Designing a minibinder against a haemolysin-type calcium-binding-related protein

Target sequence: MWTIYLHGGDGNDTLRVRNSDNNYLIGDAGDDILDGAAGWDYLKGGTGNDTFLFGRGSGSDVIQQDGDAQGETDTVLFGPGVAADQLWFRQNGDSLEISIIGTSNKITMKATEVEQFKTSDGKTLLDSQVHNLVQAMAAFSPPAAGQTTLPVNYQSSLNTVIAANWQ

Starting binder sequence: ATTIIIAINLDGDPAEIAKALRKMFDDFVDRNGDKDVAKRLRKKLEKQLKALEKGEYDKDEILEVITAMVENI

Modelled complex:
């Protein structure tokens, strides 16, 4: 199998690799779109306004940004079939982890590295609001494998917080 | 099972990009038994190798060839 290291260089690039091996996607300069798809992928947007695609079947991806994002907006865009109430937020020190409930799909980044998070149905969560979700979810264990919706006993605490922050 | 490392800088030296694409395709042919897929990919690859030789390549077309190999292996 292949391990692929792929640099986009200057310009607005779309970097996509769809295999089960580890891949390294580096956008470099420009407004880039990075999609590691399956496997364990390392994603580095570089400078510019970059978009990281993540969804069901993406496995475990890591975002690492090098530069200051002053005036830049980096985004995680969650794929089709991933609603705001299907995302689980955990923070462990400086590490932010967002997983799709009931699955092993997760994307990890240094906290504050990404400015916004969007669902394909049009909702947006700003980085400044992530703390509210992390704090609310810390009261619970992540939903068990195979669960596609929040447990009923979580919903009274979490549904309001999710709706207030995902706009 | 052997993992082959493929490194491509799309703004890099066209000769190095061509070398990486050839290495990737040779391994694809060795592991892929569908001769019709390999023949179609060979045509796409040869077009990009000519473009790389002239320095007139399109990044999206290089990515399309890479993606096609990855998805069909």
């Amino acid at each position: 199998m292949w391990t692929i290291y792929l640099h986009g260089g200057d310009g607005n690039d779309t970097l996509r690799v769809r295999n089960s091996d580890n891949n390294y996607l580096i956008g470099d300069a420009g407004d880039d779109i990075l999609d590691g798809a399956a496997g364990w992928d390392y994603l580095k947007g570089g400078t510019g306004n970059d978009t990281f695609l993540f969804g069901r079947g993406s496995g475990s991806d890591v975002i690492q940004q090098d530069g200051d994002a002053q005036g830049e907006t980096d985004t995680v865009l969650f794929g089709p079939g991933v609603a705001a109430d299907q995302l689980w937020f955990r923070q462990n020190g400086d590490s932010l982890e967002i997983s799709i409930i009931g699955t092993s799909n997760k994307i990890t980044m240094k906290a504050t590295e990404v400015e916004q998070f969007k669902t394909s149905d049009g909702k947006t969560l700003l980085d400044s609001q992530v703390h509210n979700l992390v704090q609310a979810m810390a009261a619970f264990s992540p939903p068990a494998a195979g669960q596609t919706t929040l447990p009923v006993n979580y919903q009274s605490s979490l549904n309001t917080v999710i709706a207030a922050n995902w706009q | 099972a052997t993992t082959i490392i493929i490194a491509i800088n799309l703004d890099g030296d066209p000769a190095e990009i061509a070398k990486a694409l050839r290495k990737m395709f040779d391994d694809f042919v060795d592991r892929n038994g569908d001769k019709d897929v390999a023949k179609r990919l060979r045509k796409k690859l040869e077009k990009q190798l000519k473009a790389l030789e002239k320095g007139e390549y399109d990044k999206d077309e290089i990515l399309e060839v890479i993606t096609a190999m990855v998805e069909n292996i």

The target is a haemolysin-type calcium binding-related domain-containing protein from Burkholderiales, possibly a single domain of it, and the site lies at its N-terminus. The first strand of the 73-residue binder pairs with the backbone of target Met1, Thr3, Tyr5 and His7. Binder helices 1 and 3 gather around target Trp2, and helix 3 also reaches target Leu6, Asp13, Leu15 and Arg18. All structures and binding effects described here are inferred by computation, not observed in experiments.

Round 1 makes the binder changes Thr2Ser and Thr67Asn, and predicted affinity rises sharply. Loop position 2 only grazes target Met1 with either residue. In helix 3, Thr67 hardly reaches target Arg16, whereas Asn67 hydrogen-bonds to the backbone of target Arg16 and Arg18 and rests against Arg18. The amide's longer reach probably explains the gain, though neither change is tested alone. Both carry forward into the running best.

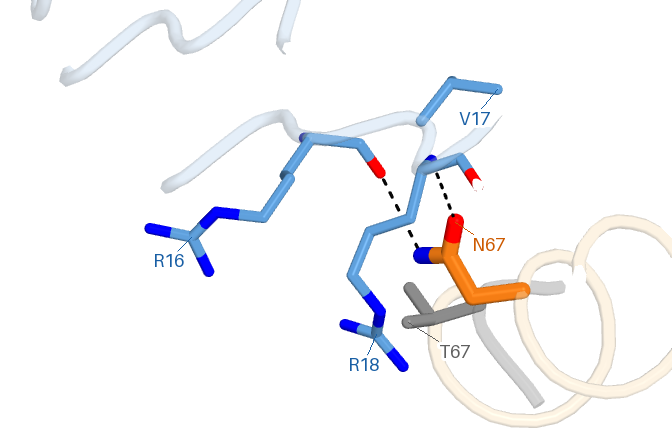
Thr67Asn beside target Arg16, Val17 and Arg18, with the old side chain gray, the new one orange and the target residues blue. Only one of the repeated predictions is pictured each time, with dashes for its possible hydrogen bonds; the text goes by what most predictions agree on, which may be fewer bonds.

Round 2 combines Ile6Gln, Asn9Phe, Leu10Phe and Phe28Tyr, and is predicted to bind far worse than the running best. Binder Ile6 and Phe28 originally lie against target Trp2, Asn9 against target His7, and Leu10 against target Leu6. The variant cannot be placed reliably, so its contacts are unknown. Added polarity around the tryptophan or crowding at the strand's end could be responsible.

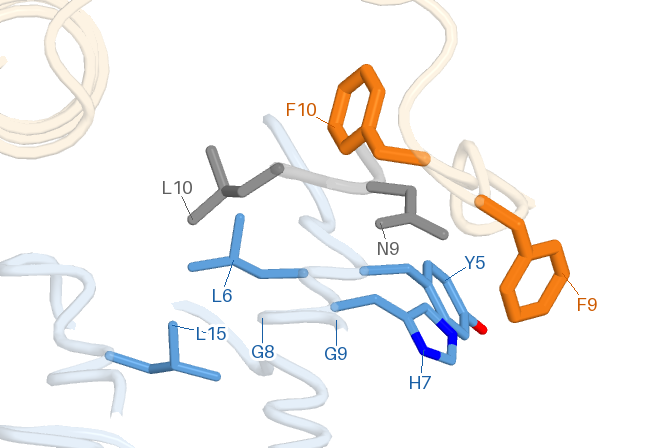
Leu10Phe and Asn9Phe, overlaid on the earlier pose near target Leu6 and His7.

In round 3, Ile5Thr, Glu64Tyr, Ile66Phe and Val70Phe are predicted to diminish binding greatly. In the running best, binder Ile5 covers target Tyr5, and Val70 nestles among target Trp2, Val17, Arg18 and Asn19. No dependable complex emerges, but three new aromatic rings may be more than this face of helix 3 can accommodate.

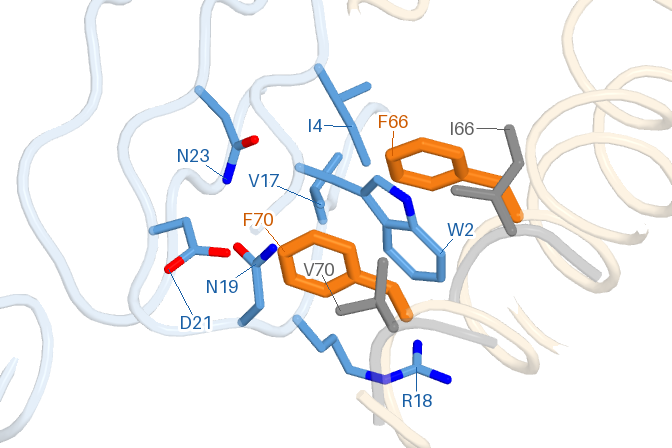
Val70Phe and Ile66Phe, overlaid on the earlier pose near target Trp2, Ile4 and Val17.

Round 4 tries Asn9Ile, Lys59Arg, Ile66Val and Glu71Ile, with a strongly negative predicted effect. On helix 3, Lys59 normally hydrogen-bonds to the backbone of target Gly8 and Asp10 and forms a salt bridge with target Asp13, while Glu71 pairs with target Arg18. The new arrangement is uncertain, but isoleucine cannot form a salt bridge, and arginine may fit the lysine's niche poorly.

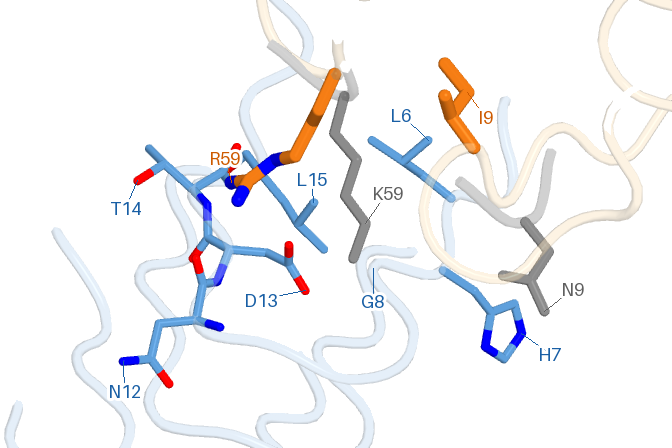
Lys59Arg and Asn9Ile, overlaid on the earlier pose near target His7, Gly8 and Asp13.

With Ile6Val, Lys59Glu, Met69Gln and Val70Ala in round 5, predicted affinity falls steeply. Binder Glu59 loses the lysine's bonds and puts a negative charge beside target Asp13, where repulsion is likely. Val6 keeps the strand pairing but no longer reaches target Trp2, which Gln69 still touches. The smaller Ala70 gives up target Val17 and Arg18, although binder Asn67 picks up contact with that valine.

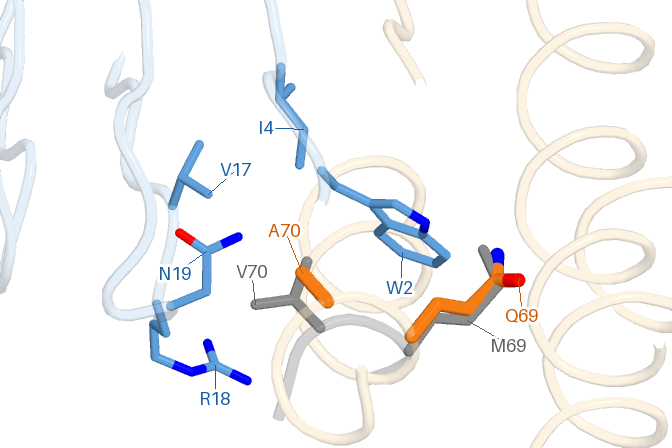
Val70Ala and Met69Gln beside target Trp2, Val17, Arg18 and Asn19.

Round 6 brings Ile4Asn, Asp11Lys, Arg31Met and Leu63Trp, and underperforms badly in silico. Beforehand, binder Ile4 leans on target Trp2, and Leu63 in helix 3 sits on target Leu6 and Leu15. Asparagine may be too polar for the first spot and tryptophan too large for the second, though there is no trustworthy model of the variant to check.

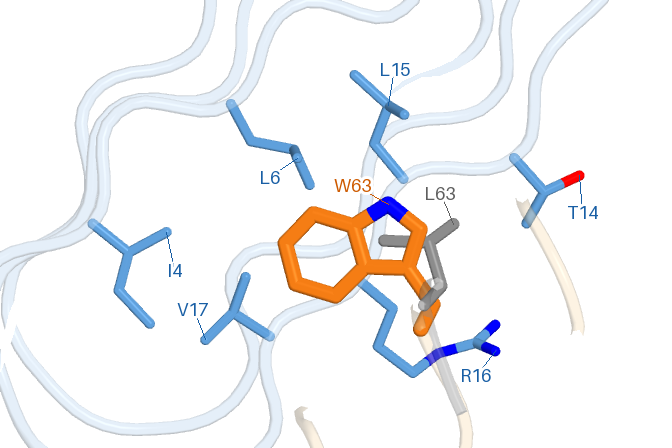
Leu63Trp, overlaid on the earlier pose near target Leu6 and Leu15.

Round 7 tests Ile5Arg and Ile73Gln, and predicted affinity is essentially unchanged. On the strand, Arg5 lies against target Tyr5 as isoleucine did, and the binder's terminal Gln73 stays on target Trp2. The methylene groups of these polar side chains may stand in for isoleucine. Neither change is kept.

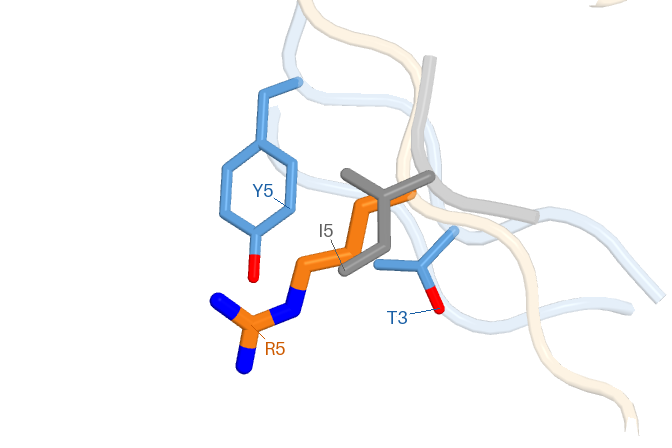
Ile5Arg beside target Thr3 and Tyr5.

Ile8Leu, Asn9Gly, Asn67His and Glu71Ile make up round 8, which is predicted to bind much worse. Binder Ile8 ordinarily pairs with the target strand and touches target Leu6, while Asn67 and Glu71 both engage target Arg18. The variant's position is unresolved. Glycine may loosen the strand, and the helix changes may weaken the hold on the arginine.

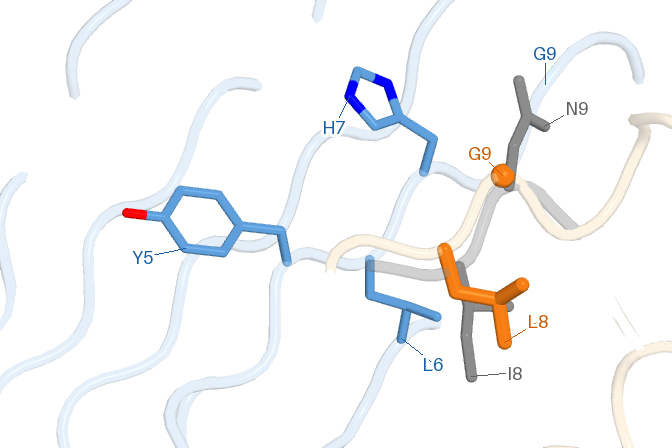
Ile8Leu and Asn9Gly, overlaid on the earlier pose near target Tyr5, Leu6 and His7.

Round 9 pairs Asp11Thr with Leu63Asp, and predicted affinity falls a long way. In the running best, binder loop residue Asp11 touches target Gly9 and hydrogen-bonds to the backbone of target Asp10. The new contacts cannot be assigned, but a carboxylate at position 63, facing hydrophobic target Leu6 and Leu15, would probably be costly to bury.

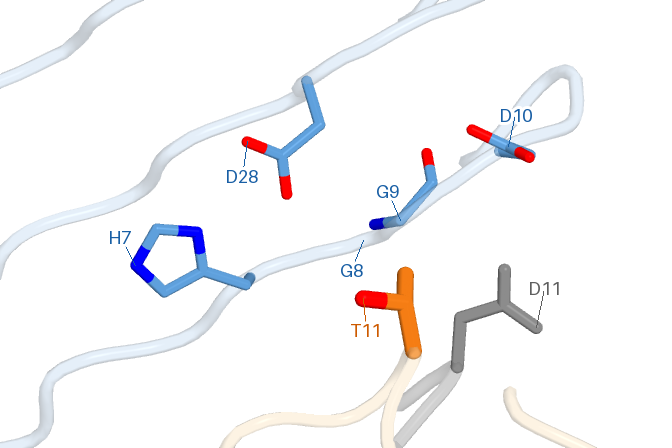
Asp11Thr, overlaid on the earlier pose near target Gly9 and Asp10.

In round 10, Ile4Leu and Ile73Gln perform about as well as the running best in silico. Binder Leu4 preserves the backbone bonds to target Met1 and Thr3 and the contact with target Trp2. Gln73 also stays on that tryptophan and adds a hydrogen bond to target Asp21, with no evident benefit. The running best stands.

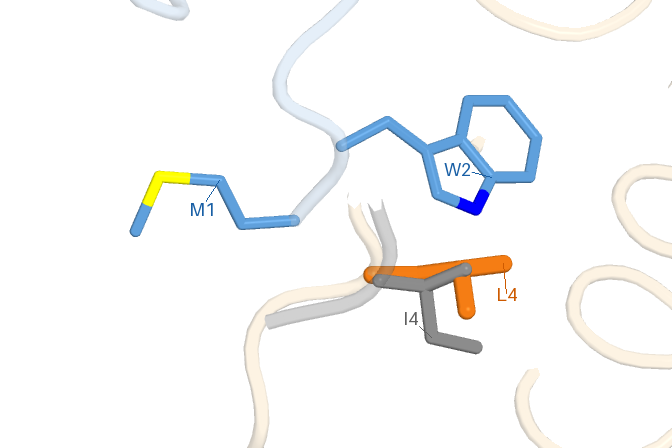
Ile4Leu beside target Met1 and Trp2.

Round 11 introduces Asp11Lys and Arg31Leu, which are predicted to diminish binding severely. Lys11 removes the like-charge pairing with target Asp10 but also loses the hydrogen bond to its backbone. In helix 1, Arg31 only brushed target Met1; Leu31 now meets target Trp2, and binder Asp27 trades its hydrogen bond to that ring for simple contact. The lost bonds may outweigh the more favorable charge.

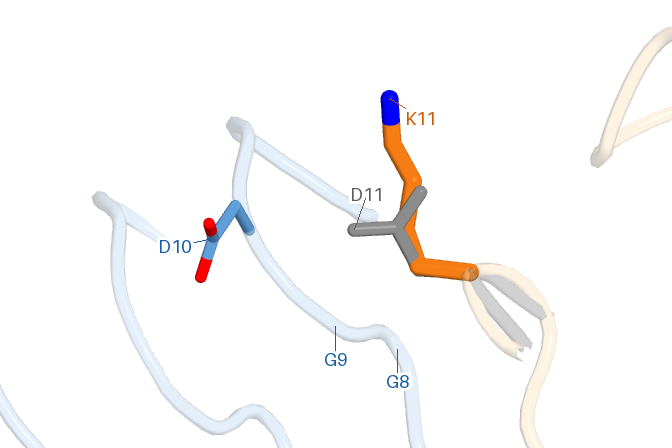
Asp11Lys beside target Gly8, Gly9 and Asp10.

Round 12 applies Ile4Trp, Ile8Asn, Asp11Asn and Glu71Asp, and the predicted effect is heavily negative. Binder Ile4 and Ile8 had supplied hydrophobic contact with target Trp2 and Leu6 from the paired strand. No convincing binding mode is found. Bulk at position 4, polarity at 8 and a shorter reach from 71 toward target Arg18 are all possible causes.

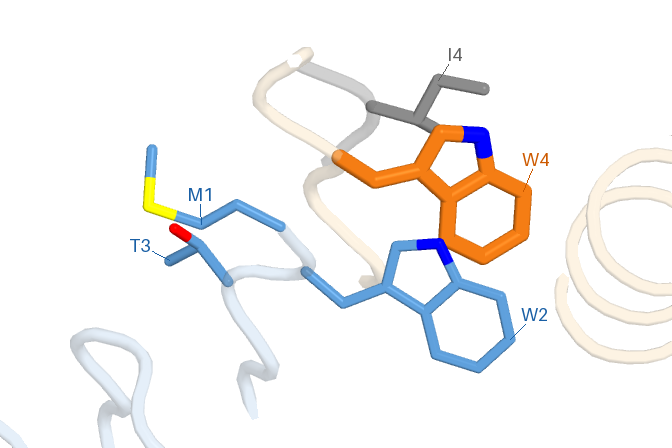
Ile4Trp, overlaid on the earlier pose near target Met1, Trp2 and Thr3.

With Thr3Gln and Ile6Gln, round 13 is predicted to bind worse. Binder position 3 exchanges contact with target Met1 for a hydrogen bond to target Thr3. Gln6 keeps the backbone pairing but leaves target Trp2, suggesting that the strand's side chains matter alongside its backbone.

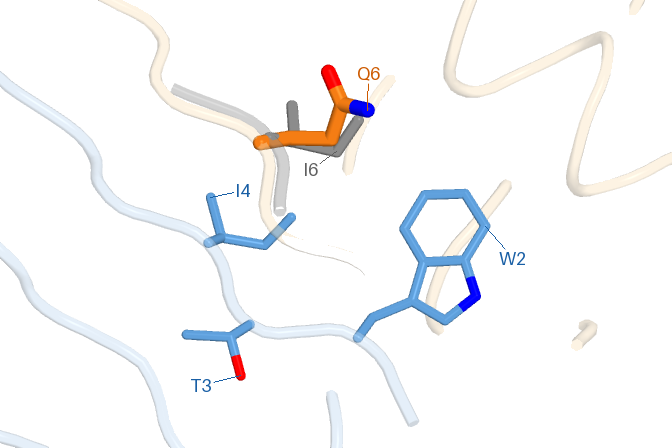
Ile6Gln beside target Trp2, Thr3 and Ile4.

Round 14 makes the changes Ile6Ser and Met24Leu, and predicted affinity falls. Leu24 in helix 1 touches target Trp2 as methionine did. The small, polar Ser6 remains paired with the target strand but loses the tryptophan, which seems the likelier cause.

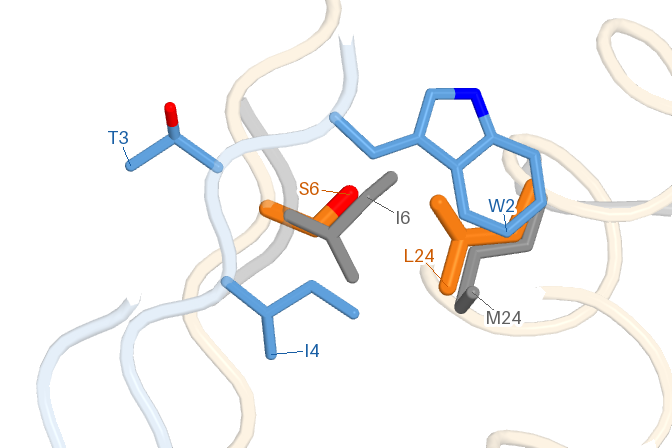
Ile6Ser and Met24Leu beside target Trp2, Thr3 and Ile4.

Round 15, with Ile6Asn and Ile73Ala, underperforms in silico. Ala73 still touches target Trp2, but Asn6 does not, and binder Asp27 loses its hydrogen bond to the ring. New contacts from binder Asn67 to target Val17 and from binder Val70 to target Ile4 apparently fail to compensate.

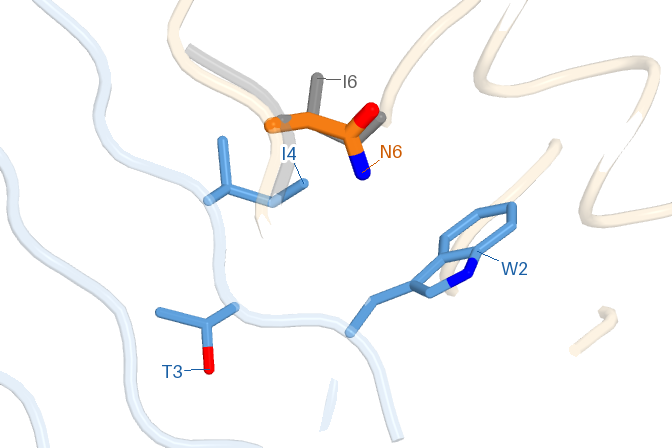
Ile6Asn beside target Trp2, Thr3 and Ile4.

For round 16, the changes are Ile5Phe, Leu10Phe, Asp60Leu and Glu71Lys, and predicted affinity falls sharply. Lys71 replaces the salt-bridge partner of target Arg18 with a like charge, and Phe10 may be too bulky where leucine met target Leu6. Both explanations are tentative because the modelled placement is unreliable.

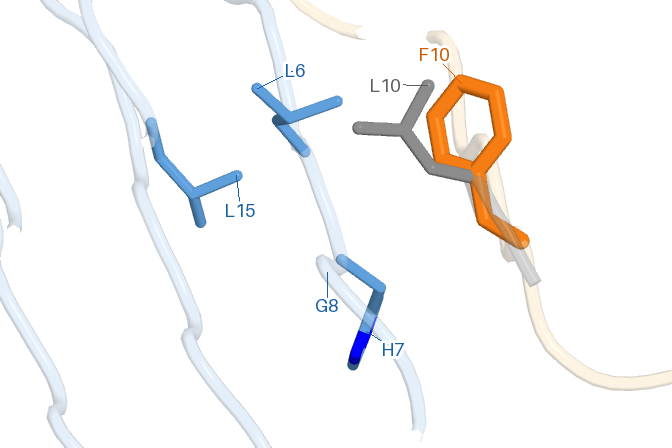
Leu10Phe, overlaid on the earlier pose near target Leu6, His7 and Leu15.

Round 17 combines Thr3His, Ile4Leu, Ala7Glu and Leu63Ile, which are predicted to boost binding. Where threonine rested on target Met1, His3 spreads across target Met1, Trp2 and Thr3 and hydrogen-bonds to the last. Ala7 scarcely reached target Tyr5, but Glu7 lies against target Tyr5 and His7 and hydrogen-bonds to the histidine. Binder Leu4 and Ile63 retain their predecessors' contacts, so the longer side chains at 3 and 7 plausibly supply the gain, though neither is isolated. All four changes are kept.

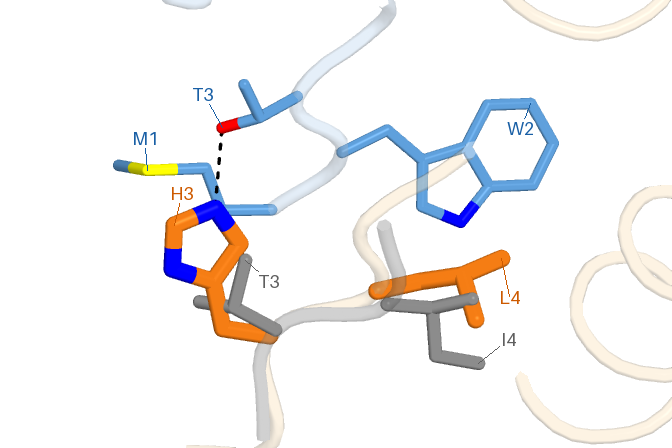
Ile4Leu and Thr3His beside target Met1, Trp2 and Thr3.

The best design overall comes from round 17 and carries Thr2Ser, Thr3His, Ile4Leu, Ala7Glu, Leu63Ile and Thr67Asn. It is predicted to bind far better than the start, with a confidently modelled interface.

Final binder sequence: ASHLIIEINLDGDPAEIAKALRKMFDDFVDRNGDKDVAKRLRKKLEKQLKALEKGEYDKDEIIEVINAMVENI

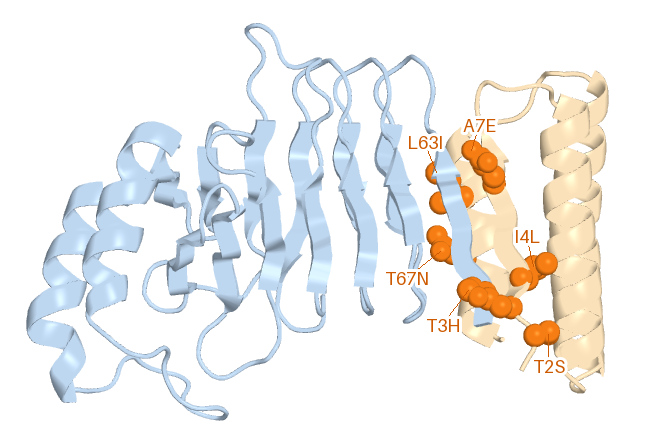
The whole final complex, with the target pale blue, the binder pale orange and side chains that differ from the start as orange spheres.

The predictions favor a binder strand paired with the target backbone from Met1 to His7, with aliphatic side chains at binder positions 4, 6 and 8 and in the loop at 10. At 3 and 7 they favor residues that both pack and hydrogen-bond, as histidine and glutamate do. Target Trp2 is surrounded by binder Leu4, Met24, Phe28, Met69 and Val70, with a hydrogen bond from Asp27. Every variant replacing binder Ile6 fares worse, although its own packing against the tryptophan is not evident in the final model. Positions 5 and 73 appear more tolerant.

On helix 3, the predictions favor lysine at 59 for target Asp13 and the nearby backbone, leucine or isoleucine at 63 for target Leu6 and Leu15, asparagine at 67 for the backbone of target Arg16 and Arg18, and glutamate at 71 for the charge of target Arg18. Because the changes come in groups, the cautions are inferences: avoid small or polar residues at binder position 6, large aromatics at 10, 63 and 70, a charge at 63, and charge reversals at 11, 59 and 71.